# Design review: an antibody Fv against a Moritella OmpR/PhoB-type domain

A protein surface made largely of loops poses an awkward chemical problem. Its charged side chains and exposed backbone are already well served by water, and a binder must compensate for whatever hydration it strips away. This site, on an OmpR/PhoB-type domain-containing protein from Moritella, mixed such polar groups with hydrophobic side chains.

Target sequence: MQLGNDTLERKSLLEEFVVEIDGKIISSKTKVVLDAETGLMLTIISRPQRNIINVLYNNAGIIFSKKDIKEIGWPGRVVSNSSVVVAISEIRSVIGNNRIITISGEGYLFNSLL

Starting Fv: VH: QVQLQESGPGLVKPSETLSLTCTVSGFSLSVGAVHWVRQAPGKGLEWLGEIGSNGKTEYNTPFTSRLTISVDTSKNQFSLKLSSVTAADTAVYYCAREQDLYLDHWGQGTLVTVSS VL: EIVLTQSPDFQSVTPKEKVTITCRASQSVFKALHWYQQKPDQSPKLLIKHASTLQSGIPSRFSGSGSGTDFTLTINSLEAEDAATYYCQQDDGDYSTFGQGTKLEIK

The predicted pose of the binder on its target:
């Protein structure tokens, strides 16, 4: 077994999470979103999207700016504000519009109160 | 003006390491990412990997055991090393700058031939 | 991995005609789909970014459309210099992929 790039990937896997939001299971170990009742695949999401979901979910009610979202989803890359808006829209299509709240002029938060 | 230029040996022997440099100019060292893409003769584009301004890399899965991408900010250079090459690694190698998830500037490419 | 499948692989076209090239993603990439032109013995050149935004310096006869999984590159009045291979590319995650390419040849 080779250890170079595999070791870096294993370190990324050590930030493990599993969250369940409205019957949908989202996990750091897979891009697959599962139905919690049936175990069937519902959709696939990217690493940026699931990292953003995880951070917002675990910090419900805290406002994350677009700059914060860029650093969570795309560390070390330059992405536009438009790309953040697109990613949030894609996350909403997975977990629901009422779960990610836009706070005008400030950013986004996870709404745990449903 | 943004420019990228690939350089390195045009001929590499099987089992050796292919080593390329991408020299960049005309943009900030805090750029988003530089990508490496190759194209075998008569074939399509194949994404190899990327490196961000923070030094983090992502590699295409078939290459994770053989590929190293790095940056030397003092020289404005990005490097690619591909170990244990075979004839299947014969290709034109490009470096390209990422802006907002698209590749807006490409180097001219350098042909690397793997042959005895 | 997101697979991008272009259609057609090859098309022989007449100048002044409208040409349509498609790219289908194996899963939604929303608008994170980009188009490149590569002429023989040249580097790829960015044409369209984020599905439909024309890159600076690209002639207006090129346009892009689509979102999600189905995307289209259109050349409204083909010119001889448009003979090239066209690639779609996605990068909305950690990982980029290219379509297999569409070669346009002038009759």

All structures and outcomes here were computed rather than measured, with each effect judged from a model's assessment of the interface. Numbering is sequential along each chain, not by an antibody scheme. Each round was compared with the parent, meaning the best design up to that point.

## The acidic residues around target Arg77

Round 1 changed heavy-chain Tyr59 to Val and light-chain Asp91 to Thr, and the predicted effect was strongly unfavorable for binding. Asp91 had formed a salt bridge with target Arg77, while Tyr59 had no consistent target contact. The variant could not be placed reliably. Lost charge pairing was one possible cause, but removing the tyrosine might also have disturbed the Fv itself.

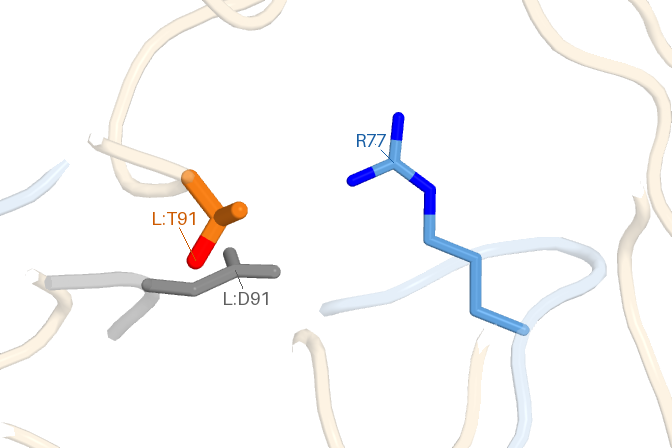
Light-chain Asp91 to Thr beside target Arg77, with the old side chain gray, the new one orange and the target blue. Dashes in these pictures mark polar contacts in a single prediction; the description keeps to bonds found in a majority of the models.

In round 2, heavy-chain Glu50 to Gln with heavy-chain Asn54 to Ser seemed to diminish predicted affinity sharply. Glu50 had also paired with target Arg77, and Asn54 had hydrogen-bonded to the backbone of target Pro75 and rested against Gly76. No dependable pose emerged. Glutamine keeps glutamate's size without its charge, which suggested an electrostatic loss, although the edits were not separated.

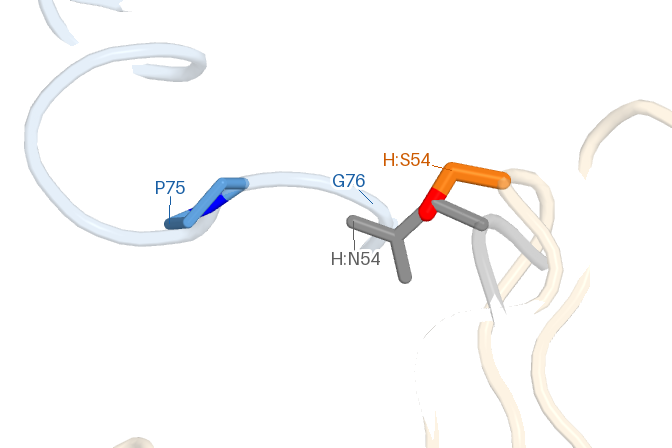
Heavy-chain Asn54 to Ser beside target Pro75 and Gly76.

## The rim of the interface

After heavy-chain Val31 to Asp in round 3, the Fv was predicted to hold the target more tightly than the parent did. Either residue at this CDR-H1 position only grazed target Val78, so local contacts did not explain the gain. The pose shifted, however, and light-chain Asp92 gained a backbone hydrogen bond with target Trp74. This variant became the parent.

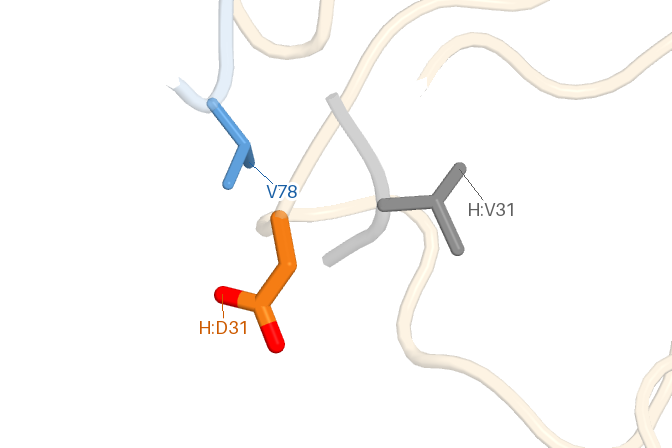
Heavy-chain Val31 to Asp beside target Val78.

Round 4 paired heavy-chain Asn54 to Ser with light-chain Gln27 to Thr, and the computed effect was highly unfavorable. In the parent, Asn54 lay against target Gly76 and Gln27 brushed target Ile44. These modest contacts hardly explained why the variant had no credible pose, though Ser54 had now appeared in two such results.

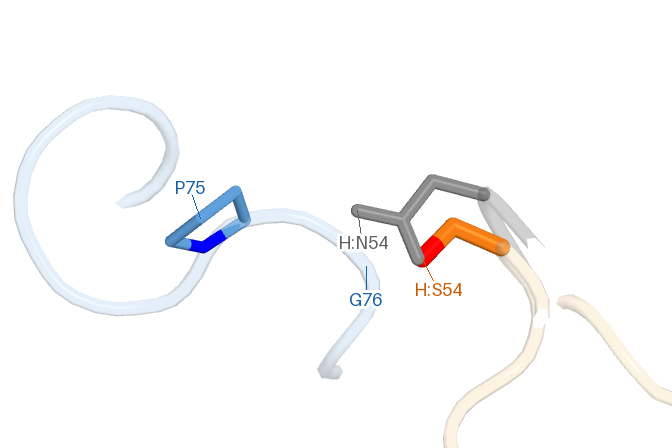
Heavy-chain Asn54 to Ser, with target Pro75 and Gly76.

Light-chain Asp94 to Asn, in round 5, appeared to lower modelled affinity. This CDR-L3 aspartate had formed salt bridges with target Lys31 and Arg47, whereas asparagine merely leaned on Arg47. The hydrogen bond between light-chain Asp92 and target Trp74 also disappeared. The edit probably gave up charge pairing without offering anything in exchange.

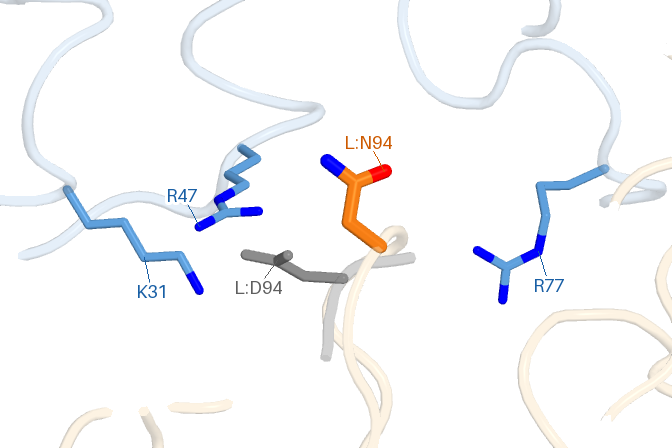
Light-chain Asp94 to Asn among target Lys31, Arg47 and Arg77.

## The heavy chain along target Gly76 to Ser83

With heavy-chain Asn54 to Pro and Asp100 to Glu in round 6, the Fv was expected to hold on far more loosely than the parent. Asp100, in CDR-H3, had made a backbone-to-backbone hydrogen bond with target Val78, packed against Val79 and Ser80, and hydrogen-bonded to Ser80 and Ser83. The variant had no reliable placement. Glutamate's extra methylene may have overshot those serines, or proline may have distorted CDR-H2 beside target Gly76.

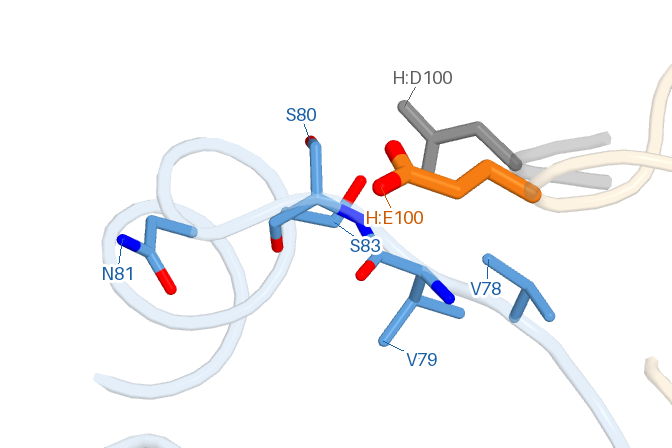
Heavy-chain Asp100 to Glu, laid onto the parent's pose, with target Val78, Val79, Ser80, Asn81 and Ser83.

Round 7 changed heavy-chain Glu50 to Trp and Asp100 to Thr, with a strongly unfavorable effect on predicted binding. A bulky neutral ring replaced a partner of target Arg77, and a neutral branched residue replaced the carboxylate facing target Ser80 and Ser83. Either could have accounted for the lack of a convincing pose.

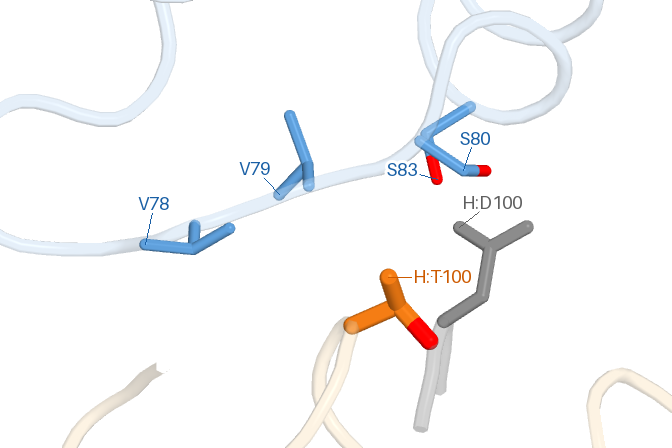
Heavy-chain Asp100 to Thr beside target Val78, Val79, Ser80 and Ser83.

In round 8, heavy-chain Ala33 to Asp with Asn54 to Gly seemed to reduce computed affinity greatly. Ala33 had skimmed target Gly76, and Asn54 had packed against it. The new geometry was uncertain, but aspartate may have been hard to accommodate in alanine's space, and glycine may have loosened CDR-H2.

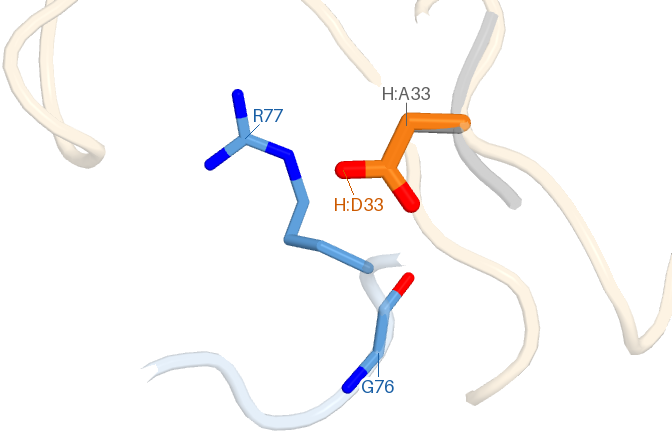
Heavy-chain Ala33 to Asp, laid onto the parent's pose, with target Gly76 and Arg77.

## CDR-L3 and the neighboring heavy-chain loops

After light-chain Gly93 to Pro and Asp94 to Trp in round 9, the Fv was predicted to grip the target much more tightly than the parent did. Position 93 exchanged a backbone hydrogen bond with target Arg77 for packing against Pro48. Position 94 gave up its salt bridges and laid its new ring against target Trp74, Pro75 and Arg77.

Elsewhere, heavy-chain Ala33 and Gln99 gained contact with target Arg77 and Val78, respectively, and light-chain Gln27 hydrogen-bonded to target Lys31. Heavy-chain Lys56 no longer sat near the like charge of target Arg47, while salt bridges were lost from heavy-chain Glu58 to Arg47 and light-chain Asp91 to Arg77. Burying nonpolar surface plausibly outweighed those losses, though neither edit could be credited alone. Both were carried forward.

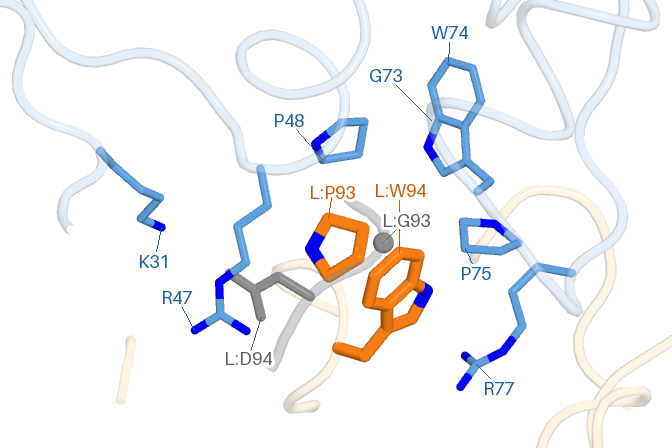
Light-chain Gly93 to Pro and Asp94 to Trp, with target Arg47, Pro48, Trp74, Pro75 and Arg77.

Round 10 combined heavy-chain Glu98 to Trp with light-chain Pro93 to Phe, and the modelled effect was very unfavorable for binding. Glu98 had paired with target Arg77, and Pro93 had sat against target Pro48. With no trustworthy pose to inspect, lost charge and aromatic crowding both remained possible causes.

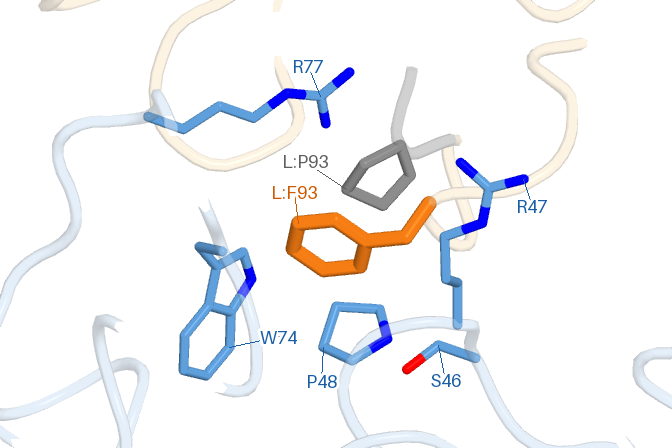
Light-chain Pro93 to Phe among target Ser46, Arg47, Pro48, Trp74 and Arg77.

Heavy-chain Asn54 to Arg, in round 11, seemed to weaken predicted affinity. Arginine kept the contact with target Gly76 and added a salt bridge to target Glu71, while light-chain Phe30 reached target Gln49. These gains did not explain the decline. Ordering and desolvating a long charged side chain may have cost more than the bridge returned.

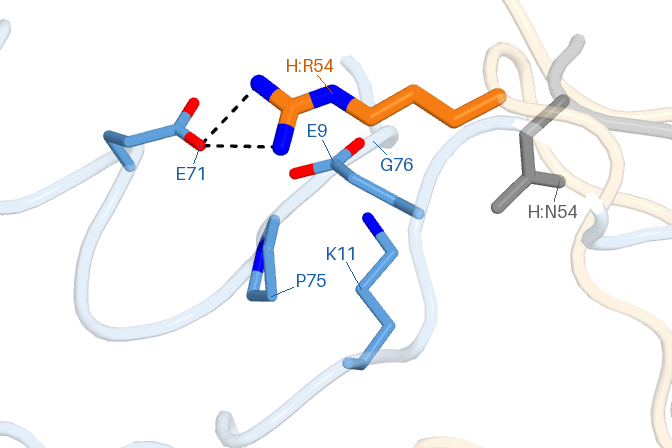
Heavy-chain Asn54 to Arg, with target Glu9, Lys11, Glu71, Pro75 and Gly76.

Following light-chain Pro93 to Trp in round 12, the modelled Fv held on much more loosely than the parent. Tryptophan touched target Arg47, Trp74, Pro75 and Arg77 as well as Pro48, but the pose moved. Light-chain Gln27 lost its bond to target Lys31, and light-chain Phe30 left target Ile45 and Ser46. The larger ring apparently made its contacts at the expense of CDR-L1.

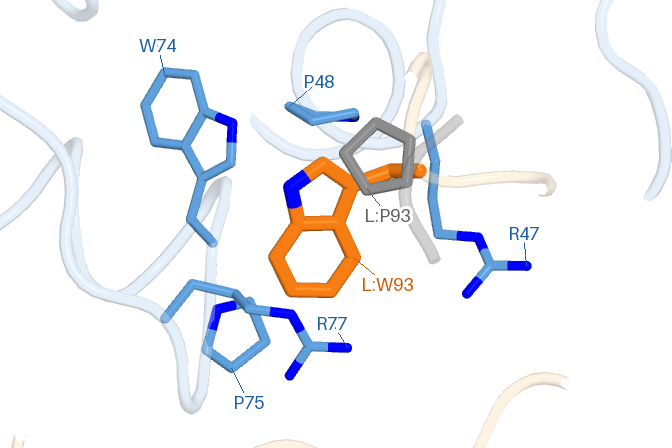
Light-chain Pro93 to Trp among target Arg47, Pro48, Trp74, Pro75 and Arg77.

Round 13 changed heavy-chain Leu101 to Ala and light-chain Pro93 to Gly, with a strongly unfavorable predicted effect. Position 101 made only glancing contacts before and after, while glycine lost proline's packing against target Pro48. The pose shifted, restoring the salt bridges of heavy-chain Glu58 and light-chain Asp91 but undoing the gains made outside CDR-L3 in round 9. Proline's fit and rigidity probably mattered, although the leucine edit could have contributed.

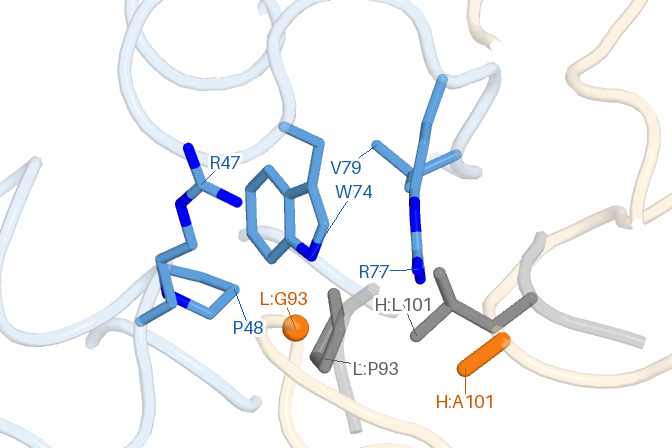
Light-chain Pro93 to Gly and heavy-chain Leu101 to Ala, with target Arg47, Pro48, Trp74, Arg77 and Val79.

In round 14, heavy-chain Gly32 to Ser with light-chain Asp92 to Leu appeared to cut computed affinity severely. Position 32 lost a faint contact with target Val78. Position 92 lost a salt bridge to target Lys31, and leucine only grazed target Ser46. Light-chain Gln27 also let go of Lys31, so leaving that lysine without partners was a plausible cause, despite some new packing elsewhere.

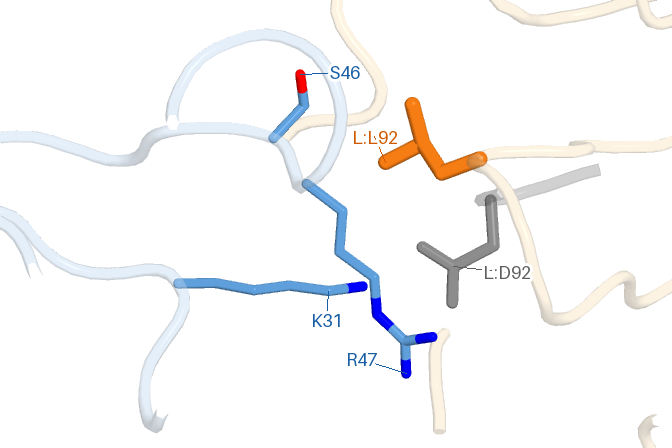
Light-chain Asp92 to Leu beside target Lys31, Ser46 and Arg47.

## CDR-H2 and CDR-H3 against the target loop

After heavy-chain Asp100 to Ser in round 15, the Fv was predicted to bind far more loosely than the parent. This edit alone left no reliable pose. Serine, shorter and uncharged, presumably could not reproduce aspartate's hydrogen bonds with target Ser80 and Ser83, a reading consistent with the glutamate and threonine variants.

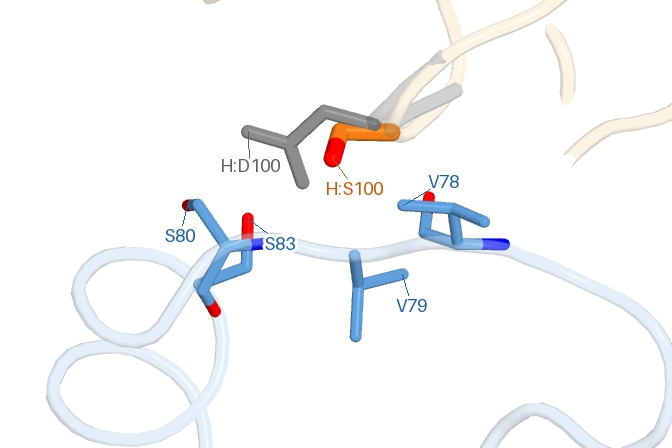
Heavy-chain Asp100 to Ser, laid onto the parent's pose, with target Val78, Val79, Ser80 and Ser83.

Round 16 changed heavy-chain Ser53 to Thr and Glu98 to Asp, and the predicted effect was favorable for binding. Threonine kept the hydrogen bonds to the backbone of target Gly76 and added packing there. Aspartate kept the salt bridge to target Arg77 and also packed against it.

Light-chain Asp91 regained its bridge to Arg77, and light-chain Trp94 added contact with target Arg47 and a hydrogen bond to the Pro75 backbone. Heavy-chain Ala33 and Gln99 lost their packing. Together these conservative edits seemed to refine the fit, and both were kept.

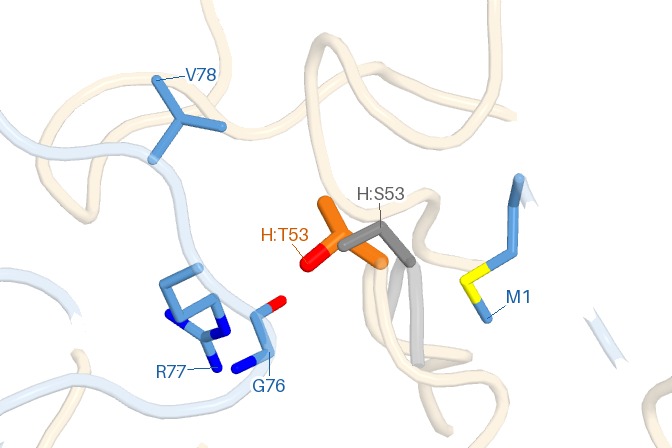
Heavy-chain Ser53 to Thr, with the earlier binder laid onto the new pose, beside target Gly76, Arg77 and Val78.

## The whole interface

The round 16 variant was the best of the series and ranked far above the start in predicted binding. It carried heavy-chain Asp31, Thr53 and Asp98, and light-chain Pro93 and Trp94.

Final Fv: VH: QVQLQESGPGLVKPSETLSLTCTVSGFSLSDGAVHWVRQAPGKGLEWLGEIGTNGKTEYNTPFTSRLTISVDTSKNQFSLKLSSVTAADTAVYYCARDQDLYLDHWGQGTLVTVSS VL: EIVLTQSPDFQSVTPKEKVTITCRASQSVFKALHWYQQKPDQSPKLLIKHASTLQSGIPSRFSGSGSGTDFTLTINSLEAEDAATYYCQQDDPWYSTFGQGTKLEIK

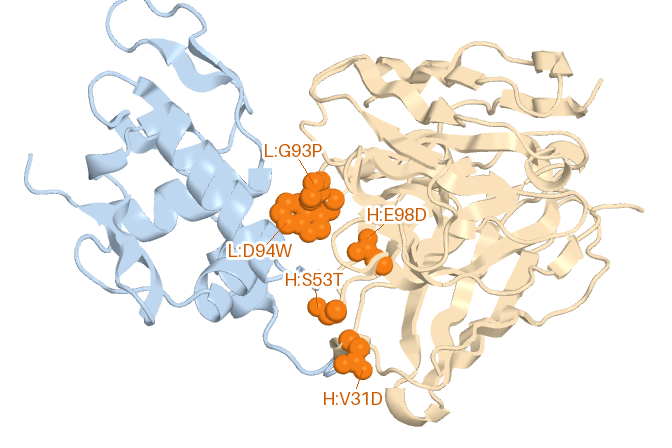
The final complex, with the target pale blue, the binder pale orange and side chains that differ from the start as orange spheres.

The predictions favored a binder that surrounded target Arg77 with carboxylates, here heavy-chain Glu50 and Asp98 and light-chain Asp91. They also favored short polar residues along the same loop: heavy-chain Thr53 and Asn54 at target Gly76, and especially heavy-chain Asp100 from target Val78 to Ser83. Aspartate was preferred to valine at heavy-chain position 31, for unclear reasons.

On the light chain, the favored arrangement set acidic Asp92 against target Lys31 and Arg47, compact Pro93 against target Pro48, and aromatic Trp94 against target Trp74 and Pro75. Light-chain Phe30 covered target Ile45 and Ser46.

The predictions argued against removing an acid without compensating packing, replacing heavy-chain Asp100 or Asn54, or putting a large aromatic residue at light-chain position 93. Evidence for the acids around target Arg77 came only from paired edits and was less certain. Added contacts were not enough in themselves, particularly when they displaced the rest of the interface.